Designing a nanobody against 8-oxo-dGTP diphosphatase

The target is an 8-oxo-dGTP diphosphatase from Gammaproteobacteria, an enzyme that breaks down an oxidized nucleotide before it can enter DNA. The site spans strands, loops and parts of helices, mixing charged and hydrophobic residues.

Target sequence: MKQVDVAVGIIKRESQTYICKRPEDKHQGGLWEFPGGKIEVGESVAQALSRELHEEVAIRVHSTEEFMRIEHDYGDKHVCLHIHTVADFSGEPHGAEGQQGAWVDIAALNDYAFPEANVAIINKLLEQS

Starting nanobody: EVQLVESGGGLVQPGGSLTLSCAASGFSFKNLMMAWYRQAPGKKRELVAYISSRGRTNYMKSVKGRFTISRDNAKNSVYLQMNSLRAEDTAVYYCAAPLLYPIGGYWGQGTLVTVSS

Folding the sequences together gives this model.
Amino acid sequence: MKQVDVAVGIIKRESQTYICKRPEDKHQGGLWEFPGGKIEVGESVAQALSRELHEEVAIRVHSTEEFMRIEHDYGDKHVCLHIHTVADFSGEPHGAEGQQGAWVDIAALNDYAFPEANVAIINKLLEQS
Amino acid sequence: EVQLVESGGGLVQPGGSLTLSCAASGFSFKNLMMAWYRQAPGKKRELVAYISSRGRTNYMKSVKGRFTISRDNAKNSVYLQMNSLRAEDTAVYYCAAPLLYPIGGYWGQGTLVTVSS
């Protein structure tokens, strides 16, 4: 069974968060997601988020805060999600890889279609707003 | 080994019906959302419908009211009932289990649906 560690960035500004929608001809096509990526060997979660968020949404992360950790067992792999909030950054997020992106009210996140694994993240964000 | 195997595609006249089936194995089917995507010749792949692990469904605007997605967790299967088919529904239909973006998802090989008079 393969272990995969993933960093997930909740980019926040006031009561909004930035979410991305991959082009439909890619993985997760037509669904929304929080940006992030696999944590590479030797990286901290913050380092992985700095690298991934610069590549994906063109921001420079200055710091992150731990928000939650979730484990998923998909049968063929075990995935650990390391979810951090990202409120201290420079630049304006946009889809640097061709994806659609939007600032959305955290209170409205249930109006967006997310993969099943994101439900716990959304629920915790809604509890805090 | 993860497998998603679609079946039920074929040639059908406009206004006709088809049922697509997808048999899943090698992963925790009951805990994942399942989806149908389609790709018409020369066009980008698009999300047609999804069904959450708890049975909540959603449809693209152009198929709402004509297509029904369902799942049978005991058979590890997901279905797409397609009614009132139109020429623009012609596409290869893919069964998928979308996961988190950095991990990818599980995809079937596709089944061709041709709607032609």

All structures and effects on binding here come from a model's assessment of the interface, not from measurement. Residues are numbered sequentially along each chain, without an antibody scheme. Every mutation is in the nanobody, and each design builds on the best so far, called the parent sequence.

Y101, in the nanobody's CDR3 loop, rests against target R22. Does Y101K leave binding unchanged?

Prediction: Yes, roughly, so the parent stays. The lysine forms salt bridges with target E33 and E56, which may only repay the cost of burying a charge and losing the ring.

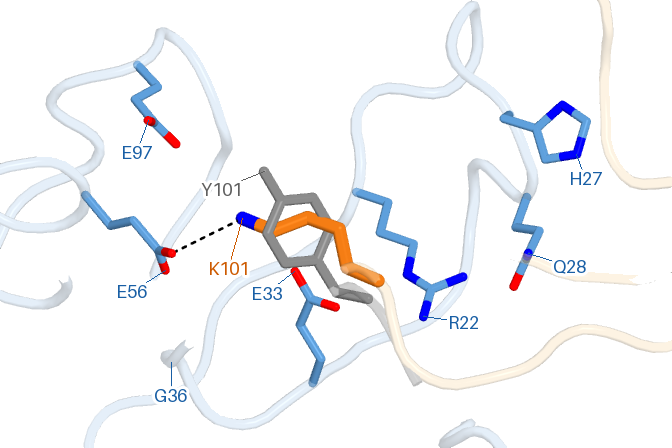
Y101K near target R22, E33 and E56, with the old side chain gray, the new one orange and target residues blue. Throughout, dashed lines are the polar contacts of just the one model drawn; the text goes by what most predictions agree on, which may be fewer bonds.

L99 touches target Y74 and makes a backbone hydrogen bond to target Q28, while Y101 meets target R22. S28 and G104 only graze the surface. Is S28D+L99K+Y101L+G104S a better binder than the parent?

Prediction: No, it is far poorer. The model cannot place it reliably, so no contacts explain the loss.

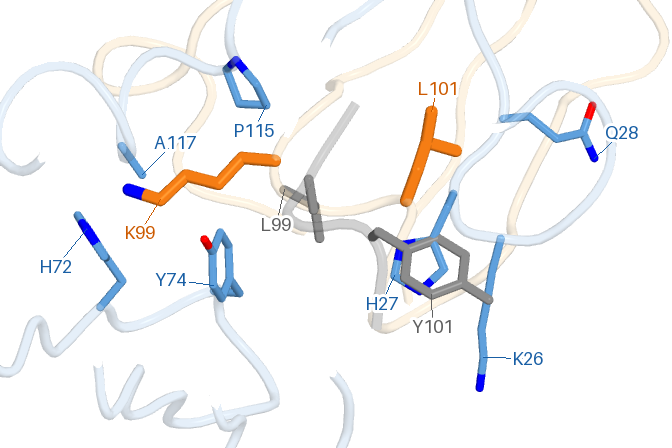
L99K+Y101L with target H27, Q28 and Y74.

P102, in CDR3, sits against target V6 and G37. Where does P102A land relative to the parent?

Prediction: Below it, with an uncertain binding position. Proline may help shape this version of the loop.

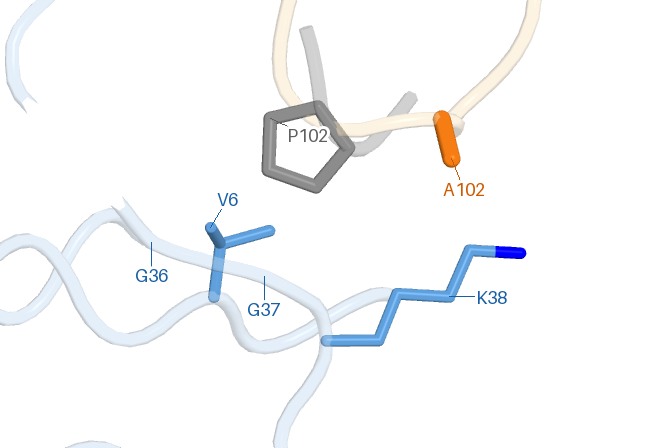
P102A with target V6 and G37.

M33 in CDR1 touches target P115, and S53 in CDR2 hydrogen-bonds to target E116. Does changing both along with two familiar CDR3 positions, as M33A+S53A+Y101K+P102A, leave binding unchanged?

Prediction: Yes, about unchanged, and the parent stays. A33 and A53 contact target E116, K101 pairs with target E56, and A102 keeps proline's partners. The accompanying mutations apparently offset the cost of P102A.

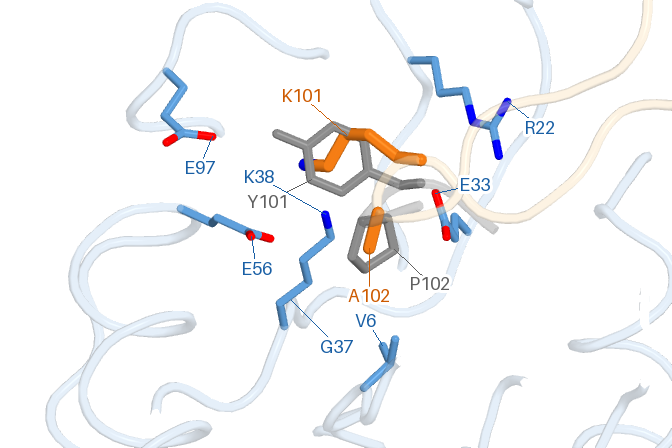
Y101K+P102A with target V6, G37, E33 and E56.

N31 in CDR1 lightly brushes target E116, as G105 in CDR3 does target H27. With the same CDR3 pair added, is N31G+Y101K+P102A+G105D the better binder?

Prediction: Yes, and it becomes the parent sequence. D105 forms a salt bridge with target R22, and K101 forms one with target E97 while its backbone bonds to target E33. Matching these charges plausibly outweighs lost hydrogen bonds to target Q28 and G29, though no single mutation can take the credit.

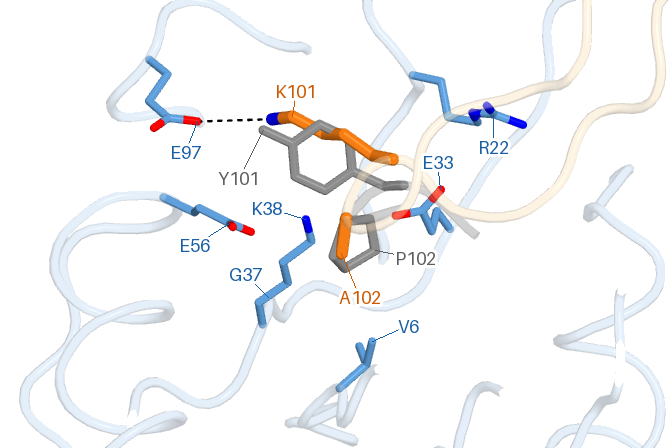
Y101K+P102A with target V6, R22, E33 and E97.

Y106, in CDR3, lies against target Y74 and D76 and hydrogen-bonds to both. Where does Y106R land?

Prediction: Below the parent. Arginine keeps the contacts with target Y74 and makes a salt bridge with target D76, but no longer packs against that aspartate. The ring's fit seems worth more than the charge.

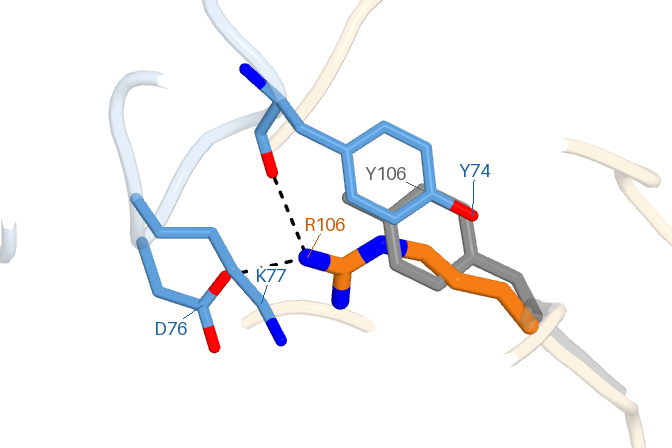
Y106R with target Y74, D76 and K77.

The S53 hydroxyl bonds to target E116, and K101 pairs with target E97. Does S53Y+K101N leave binding unchanged?

Prediction: No, binding goes down. Both positions keep their backbone hydrogen bonds but lose those side-chain interactions, and N101 rests on target P23. Removing a positive charge among acidic residues is one possible cause, and tyrosine's bulk is another.

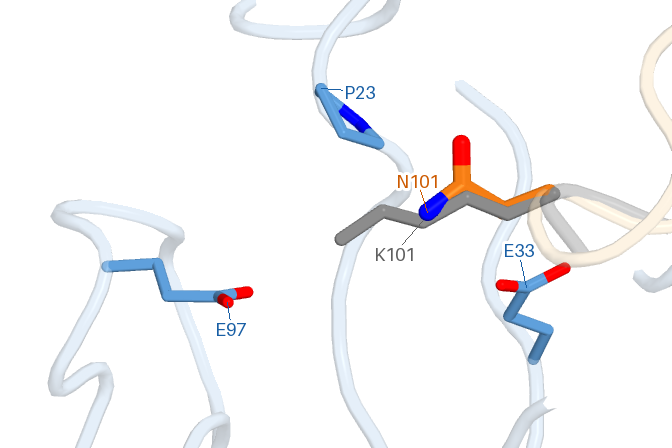
K101N with target P23, E33 and E97.

G26 in CDR1 skims target residues 74 to 76, while I103 in CDR3 nestles against target Y74, K77 and V79. Does G26K+I103W make a better binder?

Prediction: No, a poorer one. K26 finds no stable partner, and W103 shifts to target V4 and V6, suggesting that tryptophan is too large for isoleucine's spot.

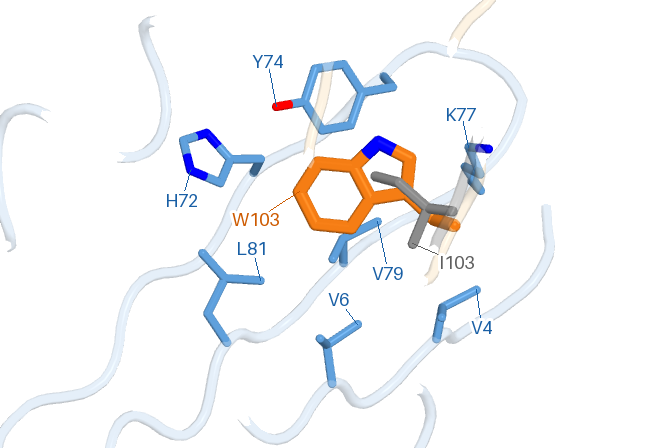
I103W with target V4, V6, Y74 and V79.

G31 is at the edge of target E116, and S53 bonds to it. K101 pairs with target E97, and Y106 lies on target Y74 and D76. Where does G31K+S53H+K101A+Y106R land?

Prediction: Far below the parent. H53 preserves serine's contacts, but A101 loses the salt bridge. R106 pairs with target D76 while giving up the ring's packing and approaching the like charge of target K77. These costs probably add up.

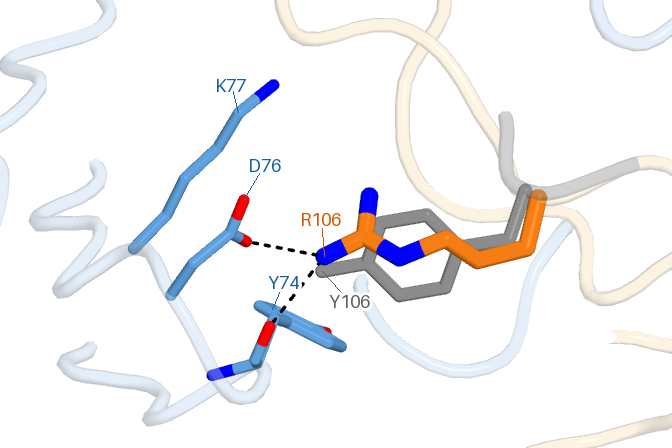
Y106R with target Y74, D76 and K77.

S28 in CDR1 hardly reaches target D73 and Y74, while S53 bonds to target E116 through both backbone and side chain. Does S28T+S53A leave binding unchanged?

Prediction: Yes, essentially, so the parent stays. T28 remains peripheral, and A53 keeps the backbone bond and packing. The serine hydroxyl looks dispensable.

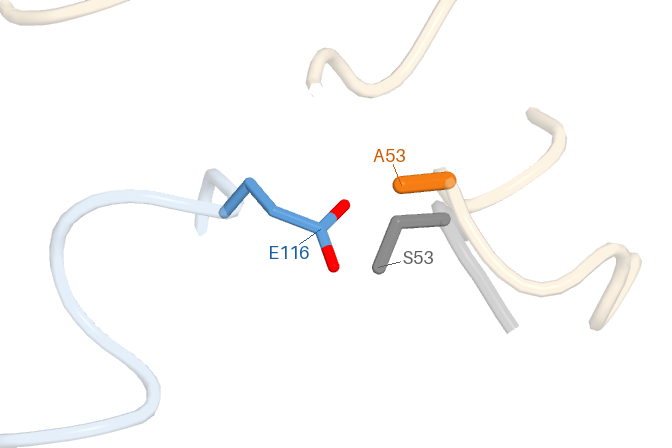
S53A with target E116.

A102 fits against target V6 and G37, beside I103 on target Y74, K77 and V79. M33 contacts target L31, P115 and E116, while G26 is marginal. Is G26N+M33I+A102W+I103Q a better binder than the parent?

Prediction: No, it is far poorer, with no dependable structure to inspect. Crowding at 102 and lost hydrophobic contact at 103 are reasonable guesses.

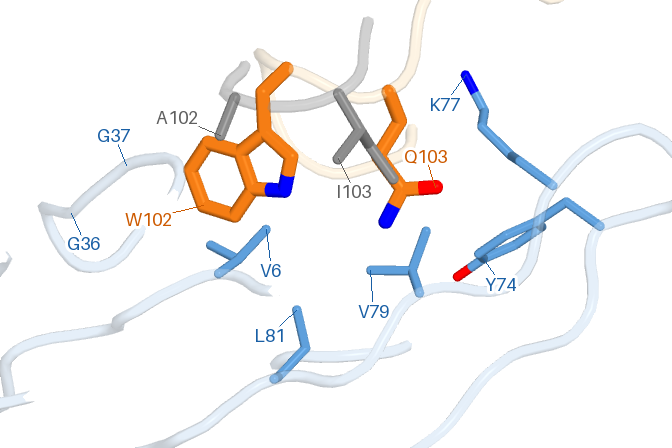
A102W+I103Q with target V6, G37 and V79.

G26L+S28K+A102V+I103F enlarges those same CDR3 residues, on target V6 and V79, and two CDR1 residues that graze target Y74. Where does it land?

Prediction: Far below the parent, again without a reliable placement. Space around 102 and 103 may be tight, though the CDR1 mutations could also contribute.

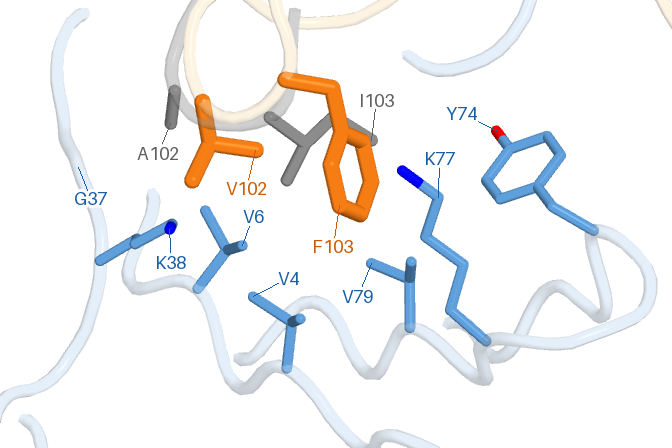
A102V+I103F with target V6, G37, Y74 and V79.

P98, near the start of CDR3, leans on target L31. Does P98Y leave binding unchanged?

Prediction: No, binding goes down. Tyrosine still touches target L31, while target P115 trades contact with nanobody M33 for nanobody L100. These contacts do not clearly explain the drop, though the ring may fit awkwardly.

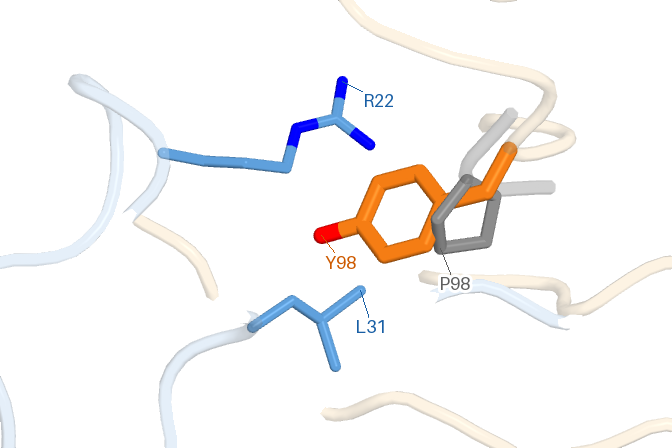
P98Y with target R22 and L31.

P98I replaces the same proline on target L31. Is this version the better binder?

Prediction: Yes, by a large margin, and it becomes the parent sequence. I98 reaches both L31 and P115 on the target. L100 also meets target P115, and S28 gains a backbone hydrogen bond with target Y74, although some packing elsewhere is lost. A compact, branched side chain seems to fill this hydrophobic patch better than proline or tyrosine.

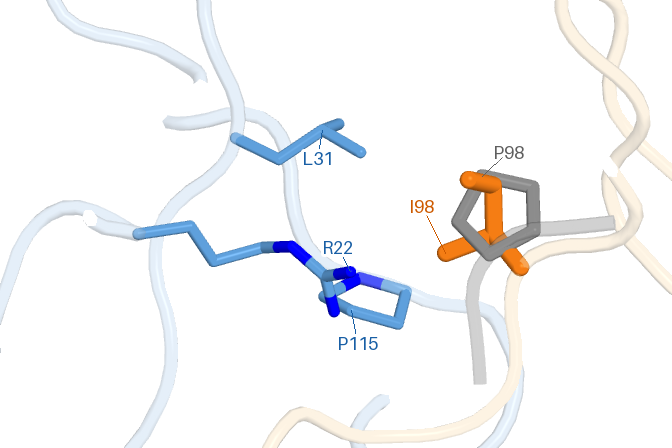
P98I with target L31 and P115.

I98 now spans target L31 and P115, and D105 pairs with target R22 while sitting near the like charge of target E24. Where does I98P+D105G land?

Prediction: Far below the parent. P98 touches target Q28 and L31 but misses P115, and G105 cannot make the salt bridge. This supports isoleucine's value without isolating the aspartate's share.

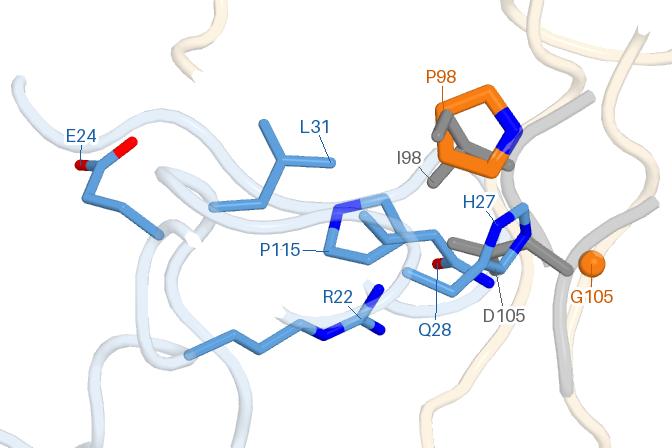
I98P+D105G with target R22, L31 and P115.

L100 lies against target L81, P115 and A117, and I98 against target L31 and P115. L32 touches target Y74, and N58 in CDR2 grazes target G29. Does L32I+N58F+I98L+L100P leave binding unchanged?

Prediction: No, binding falls sharply. I32 keeps its partner and F58 has no steady one. L98 scarcely reaches target L31, and P100 sits on target Y74 and L81. Both have let go of target P115, so a poorer hydrophobic fit is a likely cause.

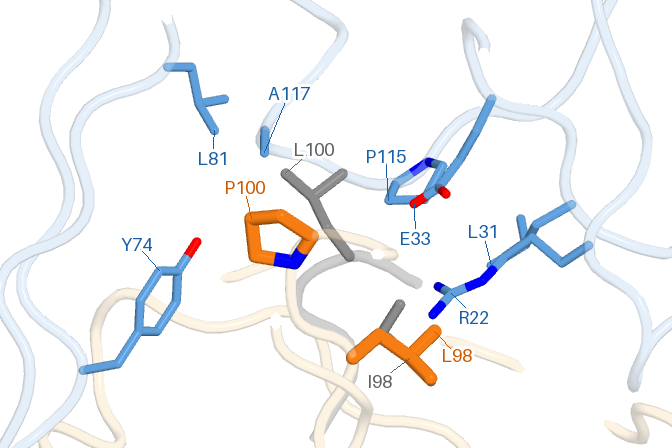
I98L+L100P with target L31, L81 and P115.

S28 touches target Y74 and bonds to it backbone to backbone, while N58 only brushes target G29. Is S28R+N58G a better binder than the parent?

Prediction: Yes, and it becomes the parent sequence. R28 keeps the backbone bond, lies along target D73, Y74 and G75, and adds a salt bridge and hydrogen bond to D73. G58 makes no lasting contact. Arginine offers the more visible explanation, but neither mutation is tested alone.

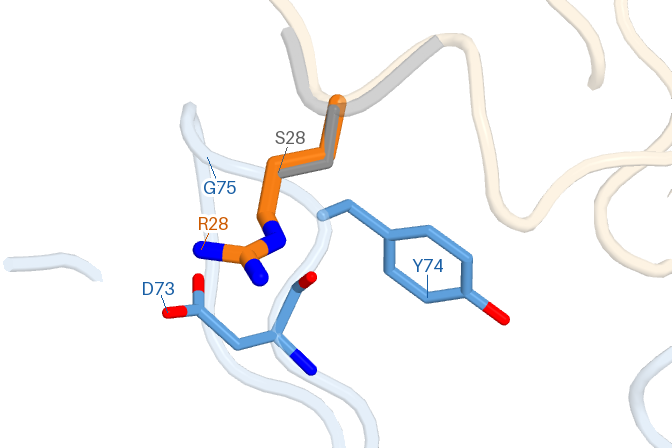
S28R with target D73, Y74 and G75.

The best design overall carries S28R+N31G+N58G+P98I+Y101K+P102A+G105D. It has a confidently modelled interface and is predicted to bind far better than the starting nanobody.

Final sequence: EVQLVESGGGLVQPGGSLTLSCAASGFRFKGLMMAWYRQAPGKKRELVAYISSRGRTGYMKSVKGRFTISRDNAKNSVYLQMNSLRAEDTAVYYCAAILLKAIGDYWGQGTLVTVSS

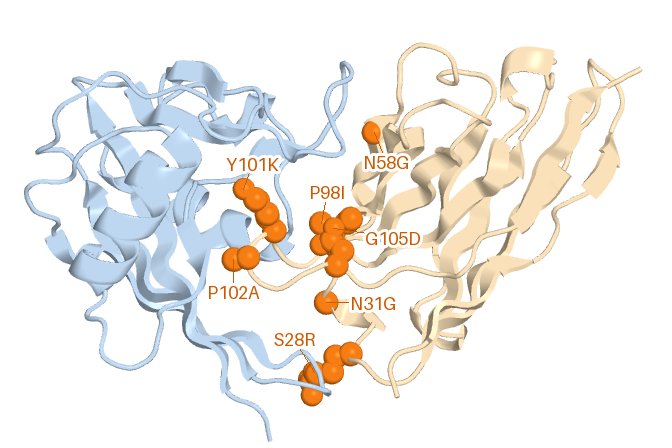
The final complex, with the target pale blue, the nanobody pale orange and side chains that differ from the start as orange spheres.

Against this target, the predictions favor a CDR3 with closely fitted hydrophobic side chains. The clearest case is isoleucine at 98, spanning target L31 and P115. Alongside it, L99 covers target Y74, L100 meets target L81, P115 and A117, and A102 and I103 sit around target V6, G37 and V79.

Around that core, the favored designs match charges: R28 with target D73, K101 with target E97, and D105 with target R22, though each appears in an improvement only alongside other mutations. Tyrosine is preferred over arginine at 106, even beside the acidic target D76. At 53, a small residue whose backbone bonds to target E116 appears sufficient.

The predictions argue against tyrosine or proline at 98, and against P102A alone in the starting loop. On the less direct evidence of combined mutations, they also discourage extra bulk at 102 and 103, proline at 100, and removing the charge at 101 once it is paired.